# Side-chain swaps in a nanobody against a glycosyltransferase-like protein

The starting design is a 118-residue nanobody that rests all three binding loops (CDRs) against a glycosyltransferase 2-like domain-containing protein from Bacteroidota. All structures and outcomes here are computed, with no experiment behind them.

Target: MNKPTVSNITTSLIISTYNRSDALELCVKSVLRQSFLPDEIIIADDGSKEDTRKLIHQLAVSSVVPIIHVWHEDLGFRLASIRNRAIAKASKEYIIQIDGDIVLHKDFVKDHIRFAQKGSFVTGSRVLIKEALTKKC

Starting design: QVQLQESGGGLVQAGGSLRLSCAASGTTFIIVYTGWYRQAPGKERELVAGISLLGPTRYADSVKSRFTISRDNAKNTVYLQMNSLKPEDTAVYYCAAIGIYDDGYDYWGQGTQVTVSS

Backbone model:
Amino acid sequence: MNKPTVSNITTSLIISTYNRSDALELCVKSVLRQSFLPDEIIIADDGSKEDTRKLIHQLAVSSVVPIIHVWHEDLGFRLASIRNRAIAKASKEYIIQIDGDIVLHKDFVKDHIRFAQKGSFVTGSRVLIKEALTKKC
Amino acid sequence: QVQLQESGGGLVQAGGSLRLSCAASGTTFIIVYTGWYRQAPGKERELVAGISLLGPTRYADSVKSRFTISRDNAKNTVYLQMNSLKPEDTAVYYCAAIGIYDDGYDYWGQGTQVTVSS
Repeated sequence: MNKPTVSNITTSLIISTYNRSDALELCVKSVLRQSFLPDEIIIADDGSKEDTRKLIHQLAVSSVVPIIHVWHEDLGFRLASIRNRAIAKASKEYIIQIDGDIVLHKDFVKDHIRFAQKGSFVTGSRVLIKEALTKKC
Repeated sequence: QVQLQESGGGLVQAGGSLRLSCAASGTTFIIVYTGWYRQAPGKERELVAGISLLGPTRYADSVKSRFTISRDNAKNTVYLQMNSLKPEDTAVYYCAAIGIYDDGYDYWGQGTQVTVSS
């Protein structure tokens, strides 16, 4: 297997959540321990209460990558709407979406970027890949 | 609402040093992440260094060990110390600030030119 050349692809990691701050904390911490960090983390929050906002703030103030909280009022289950807002906020070349109730293995982001490079190529285009290869909490 | 003012750019010989400053002013908006970005002619803007409110930092591989990002919370200012400058560091340098409760707003400075002569 060739040595990966992943250092030039910029990545947005979108995490969906609703009122599961315990799971979200574990998920975000597993992202922050990745062998290849995403360039930004965007929390697509389908109307969680204040304890989730406080948690996201606590994580953001010590995070080595920016964490952005995209939230809308809780008007029922509107996950597709908040995901679309998070995608619109995403500013990087490669978009990964995951649920906020999973814990990622150490090489998750690295493996996604290596796969994207083998399967297509490249920089300058946004690539949207939904999560398929993760561990659950 | 938030205004970012970069300073400290200029012309310097290769091997020299510059210190960039990004001073934030405006409302009581709390900036939780600040990044320095650069854009050379004909290239896309790239992250150089970032710092969070509590101090953790991140660097592009091309500047690691040569550049240091730091912050002074009392002055609401973020610094980029650039040592061992190379001609390929020539670019317009921008600071950008991100608030975590941001409903779509990133704030950017106007940019400061750094030119490294060989």

Numbering is sequential along each chain. In CDR1, Val32 and Tyr33 cover target Ala60, Val61, Val65 and Pro66. In CDR2, Ser52, Leu53 and Leu54 hydrogen-bond to the backbone of target Val61, while Arg58 pairs with target Asp39. In CDR3, Ile100 lies against target His57 and Ala60, Tyr101 meets target Arg53, and Asp106 pairs with target Lys89.

Each trial alters the incumbent, the best binder so far.

## Trial 1: Tyr105 to Asn

Checked in silico, Tyr105 to Asn looks like an upgrade and is kept. The CDR3 tyrosine only grazes target Lys89, and asparagine finds no lasting partner. Binder Tyr101 also loses its packing against target Arg53, so the contacts do not explain the gain.

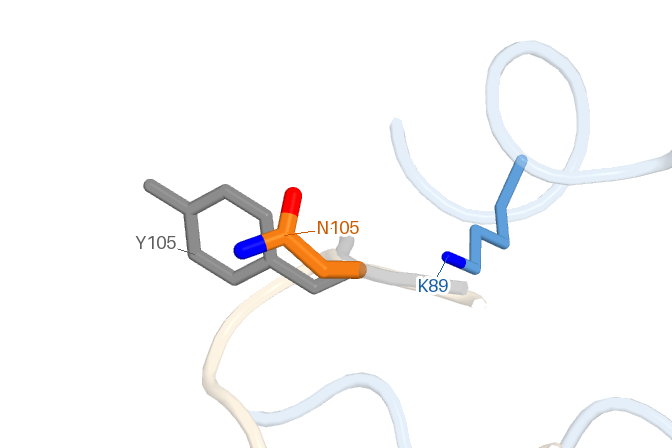
Tyr105 to Asn beside target Lys89, with the old side chain gray, the new one orange and the target blue. The close-ups each come from a single predicted structure, whose polar contacts are dashed; the text counts only contacts that most of the models share.

## Trial 2: Val32 to Thr, Tyr33 to Phe

Val32 to Thr with Tyr33 to Phe is predicted to enhance affinity, and both CDR1 swaps carry forward. Threonine keeps valine's contacts with target Ala60 and Val61. Phenylalanine stays on target Pro66 and shifts from Val65 to Val64, while binder Arg58 loses target Asp39 and Val65. A ring without a hydroxyl may suit this nonpolar patch, though neither swap is isolated.

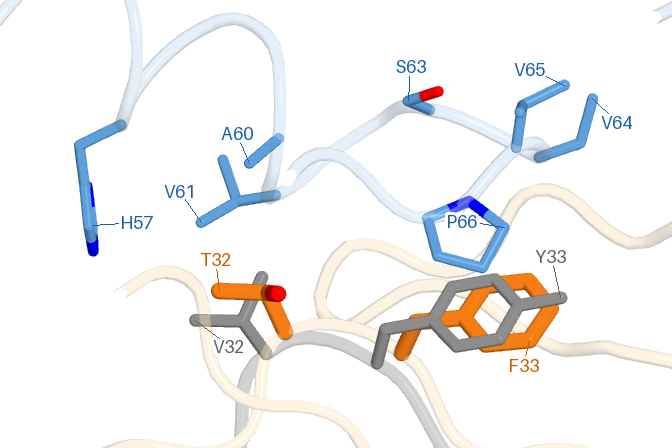
Val32 to Thr and Tyr33 to Phe against target Ala60, Val61, Val64 and Pro66.

## Trial 3: Phe33 to Tyr, Ile100 to Val, Asp106 to Arg

Introduced together, Phe33 to Tyr, Ile100 to Val and Asp106 to Arg roughly conserve predicted affinity, so the incumbent stays. Tyrosine returns to target Val65, and arginine gains a salt bridge to target Glu40 and hydrogen bonds to Lys89 and Ser91. The shorter valine loses target Ala60 and a backbone hydrogen bond to His69. Gains and losses may cancel.

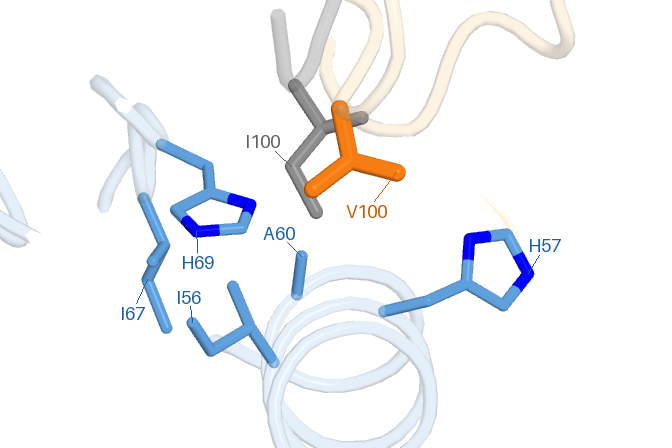
Ile100 to Val near target Ile56, His57, Ala60 and His69.

## Trial 4: Thr32 to Trp, Ser52 to Leu

When Thr32 to Trp and Ser52 to Leu enter the incumbent, predicted binding declines steeply, and no reliable complex emerges. Both original residues are small and sit against target Val61. The replacements probably crowd this helix end, and leucine cannot supply serine's side-chain hydrogen bond.

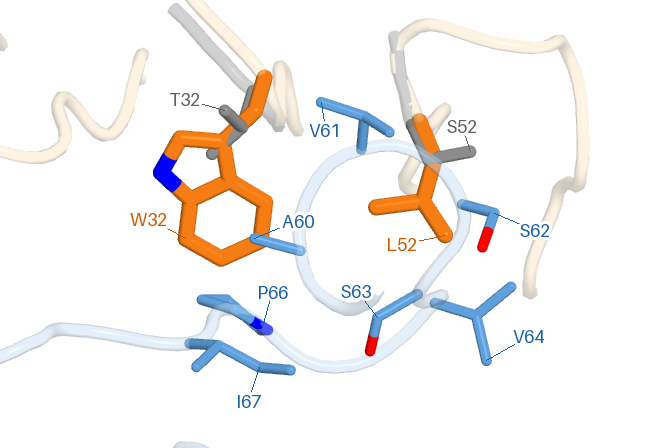
Thr32 to Trp and Ser52 to Leu, laid onto the earlier pose near target Ala60, Val61 and Ser62.

## Trial 5: Leu53 to Pro, Leu54 to Phe, Arg58 to Asn

In silico, Leu53 to Pro, Leu54 to Phe and Arg58 to Asn should greatly lower affinity. The binder's placement becomes uncertain. In the incumbent, both leucines bond through their backbones to target Val61, and arginine lies against target Leu37 and Val64. Proline, rigid and lacking an amide hydrogen, could disrupt this arrangement, but any of the three may contribute.

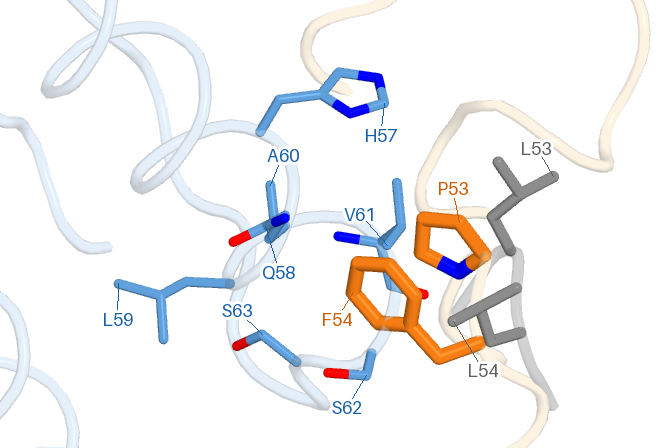
Leu53 to Pro and Leu54 to Phe, laid onto the earlier pose near target Val61 and Ser62.

## Trial 6: Leu54 to Lys

With Leu54 to Lys, modelled binding holds steady, and the incumbent remains. Lysine loses target Ser62 but keeps both the packing and the backbone bond with Val61. The main chain appears to matter more here than the side chain.

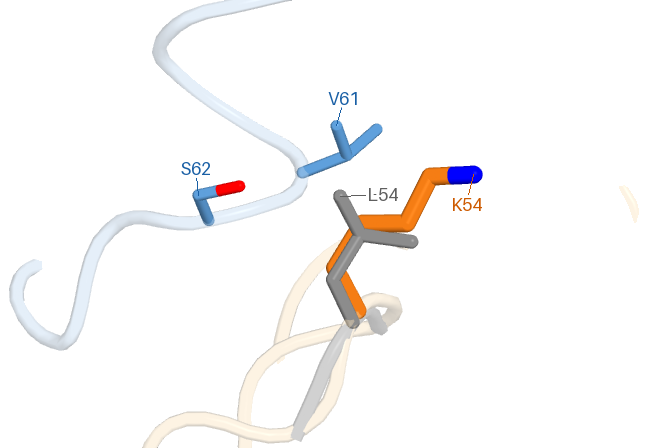
Leu54 to Lys beside target Val61 and Ser62.

## Trial 7: Leu53 to Arg

By computation, Leu53 to Arg looks like a downgrade. The packing and backbone bond with target Val61 both survive, so the contacts show no cause. Leucine may simply be a better neighbor for valine than a charged residue is.

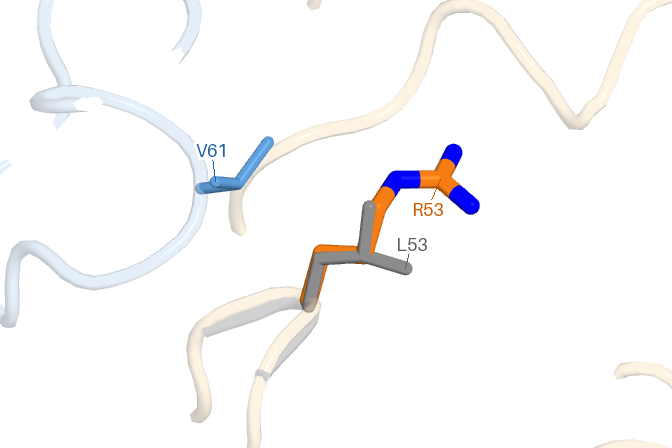
Leu53 to Arg beside target Val61.

## Trial 8: Thr57 to Trp, Arg58 to Asn

Thr57 to Trp with Arg58 to Asn is predicted to reduce affinity sharply, leaving no dependable pose. Threonine only brushes target Val64, and tryptophan may not fit there. Asparagine may also be too short to replace arginine across target Leu37 and Val64.

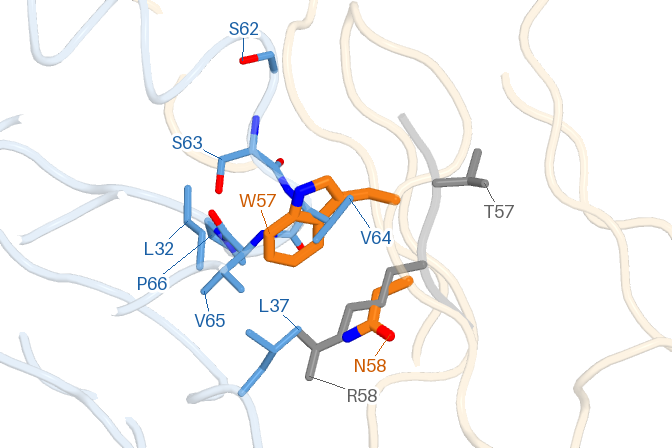
Thr57 to Trp and Arg58 to Asn, laid onto the earlier pose near target Leu37 and Val64.

## Trial 9: Thr32 to Ser, Gly99 to Ser, Tyr101 to Phe

Together, Thr32 to Ser, Gly99 to Ser and Tyr101 to Phe badly compromise predicted affinity. Ser32 retains its contacts, Ser99 makes no stable ones, and Phe101 loses the hydrogen bond to target Arg53. Binder Ile100 and Asp102 also lose their backbone bonds to target His69, suggesting that CDR3 shifts, perhaps for want of glycine's flexibility.

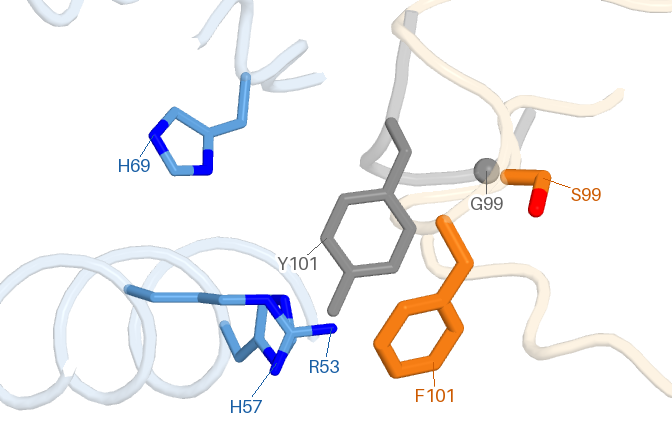
Gly99 to Ser and Tyr101 to Phe near target Arg53, His57 and His69.

## Trial 10: Leu53 to Asn, Thr57 to Ala, Asp102 to Asn

When Leu53 to Asn, Thr57 to Ala and Asp102 to Asn are introduced, computed binding falls far. The two CDR2 positions keep their contacts, although binder Phe33 leaves target Val64. Residue 102 loses its salt bridge to target Arg85, packing with Val70 and backbone bond to His69. The missing charge is a plausible but unproven cause.

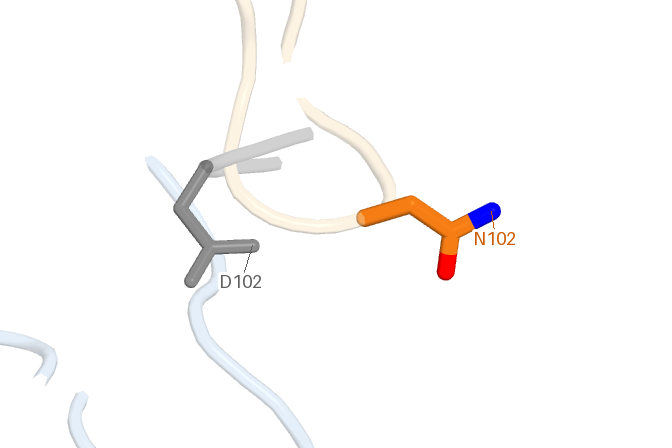
Asp102 to Asn, with the old binder laid onto the new pose.

## Trial 11: Phe33 to Ala

In silico, Phe33 to Ala should lower affinity severely, and the binder cannot be placed with confidence. A methyl group replaces the ring that covers target Val64 and Pro66. This single swap suggests that the ring anchors the interface.

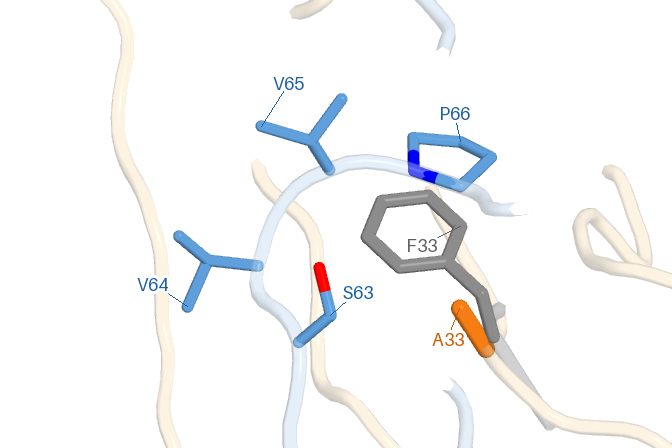
Phe33 to Ala, laid onto the earlier pose near target Val64 and Pro66.

## Trial 12: Thr32 to Val, Ile100 to Asn

With Thr32 to Val and Ile100 to Asn, predicted binding weakens greatly. Valine keeps threonine's contacts, but the polar asparagine loses target Ile56, His57, Ala60 and His69, and binder Asp102 loses its partners too. Position 100 is the likelier cause, as its hydrophobic packing may hold CDR3 in place.

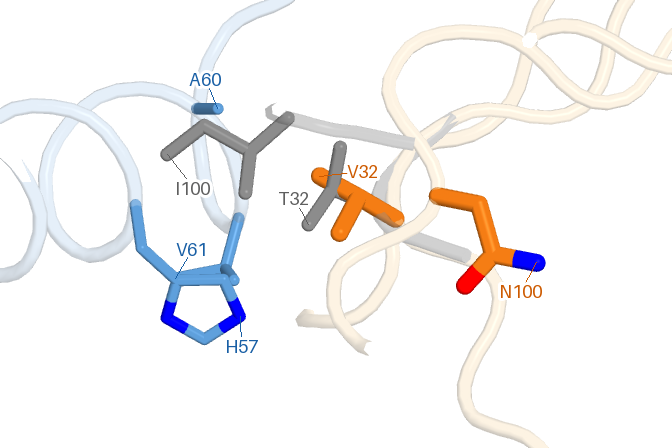
Thr32 to Val and Ile100 to Asn near target His57, Ala60 and Val61, with the old binder laid onto the new pose.

## Trial 13: Asp102 to Glu, Asn105 to Asp

Checked computationally, Asp102 to Glu with Asn105 to Asp looks like a step down. Residue 105 still only skims target Lys89. Glutamate keeps the charge at 102 yet loses target His69, Val70 and Arg85, and binder Asp103 takes over the salt bridge. Length therefore seems to matter, though Asp105 may share the blame.

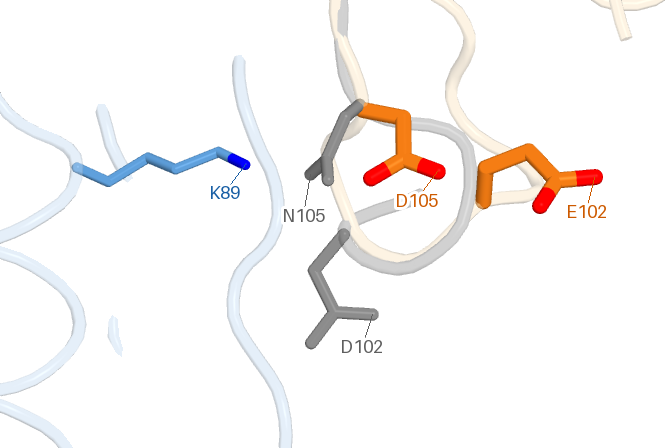
Asp102 to Glu and Asn105 to Asp near target Lys89, with the old binder laid onto the new pose.

## Trial 14: Arg58 to Asp

Arg58 to Asp is modelled as a strongly affinity-reducing swap, with no trustworthy pose. Aspartate lacks the long chain that rests on target Leu37 and Val64, and nearby target Asp39 may repel it.

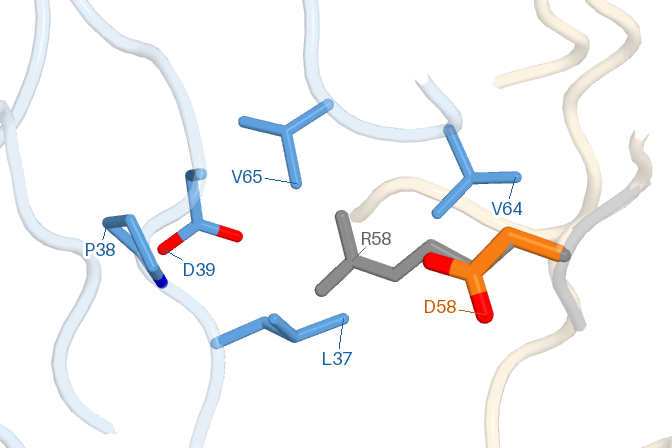
Arg58 to Asp, laid onto the earlier pose near target Leu37, Asp39 and Val64.

## Trial 15: Ser52 to Arg

Introduced alone, Ser52 to Arg leaves predicted affinity severely compromised and the complex ill defined. Serine tucks against target Ser62 and bonds to the Val61 backbone. Arginine probably has no room, as suspected for leucine earlier.

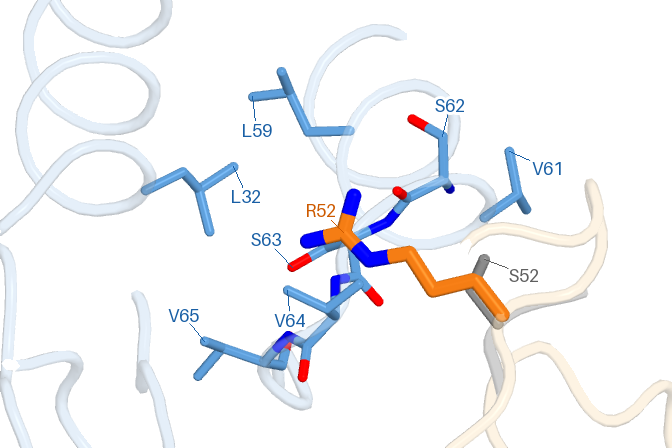
Ser52 to Arg, laid onto the earlier pose near target Val61 and Ser62.

## Trial 16: Leu54 to Lys, Pro56 to Ala, Asp106 to Arg

When Leu54 to Lys, Pro56 to Ala and Asp106 to Arg enter the incumbent, predicted binding improves, and all three are kept. Lysine preserves the bond to target Val61, while alanine touches Ser62 more lightly than proline does. Asp106 has no steady partner in the incumbent, whereas arginine pairs with target Glu40 and bonds to the backbone of Lys89, despite that lysine's like charge. The salt bridge may help, but Arg106 also appears in the neutral third trial and is never tested alone.

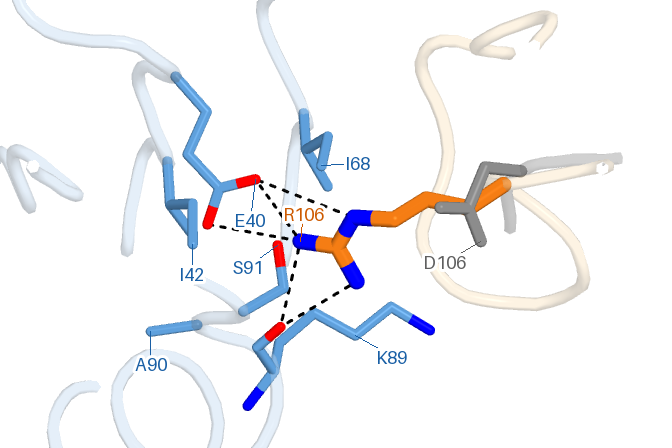
Asp106 to Arg near target Glu40, Lys89 and Ser91.

## What this target wants from a binder

The best design carries Thr32, Phe33, Lys54, Ala56, Asn105 and Arg106, and is predicted to bind far better than the start, with a confidently modelled interface.

Final design: QVQLQESGGGLVQAGGSLRLSCAASGTTFIITFTGWYRQAPGKERELVAGISLKGATRYADSVKSRFTISRDNAKNTVYLQMNSLKPEDTAVYYCAAIGIYDDGNRYWGQGTQVTVSS

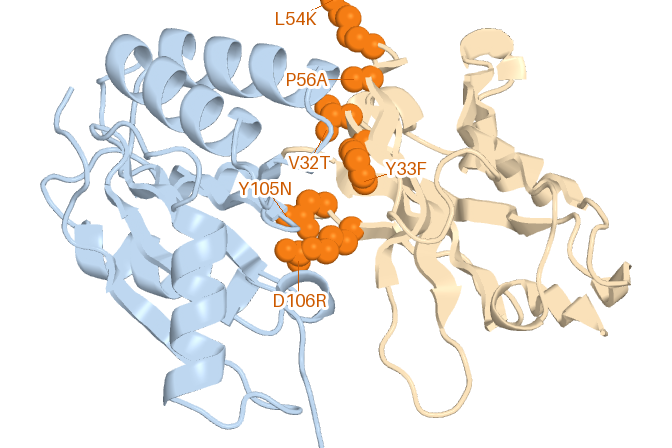
The final complex, with the target pale blue, the binder pale orange and the changed side chains as orange spheres.

Around target residues 60 to 66, the predictions favor a binder with compact Thr32, an aromatic ring at 33, small Ser52, nonpolar Leu53 and long Arg58. Position 54 bonds through its backbone and accepts leucine or lysine.

In CDR3, they favor hydrophobic Ile100 against the target helix, Tyr101 bonded to target Arg53, and complementary charges, with Asp102 facing target Arg85 and Arg106 facing target Glu40. These preferences come from combined swaps and are less certain.

The predictions argue against bulk at binder position 52, removing the ring at 33, arginine at 53 and an acid at 58. More tentatively, they disfavor swaps that pull CDR3 away from target His69.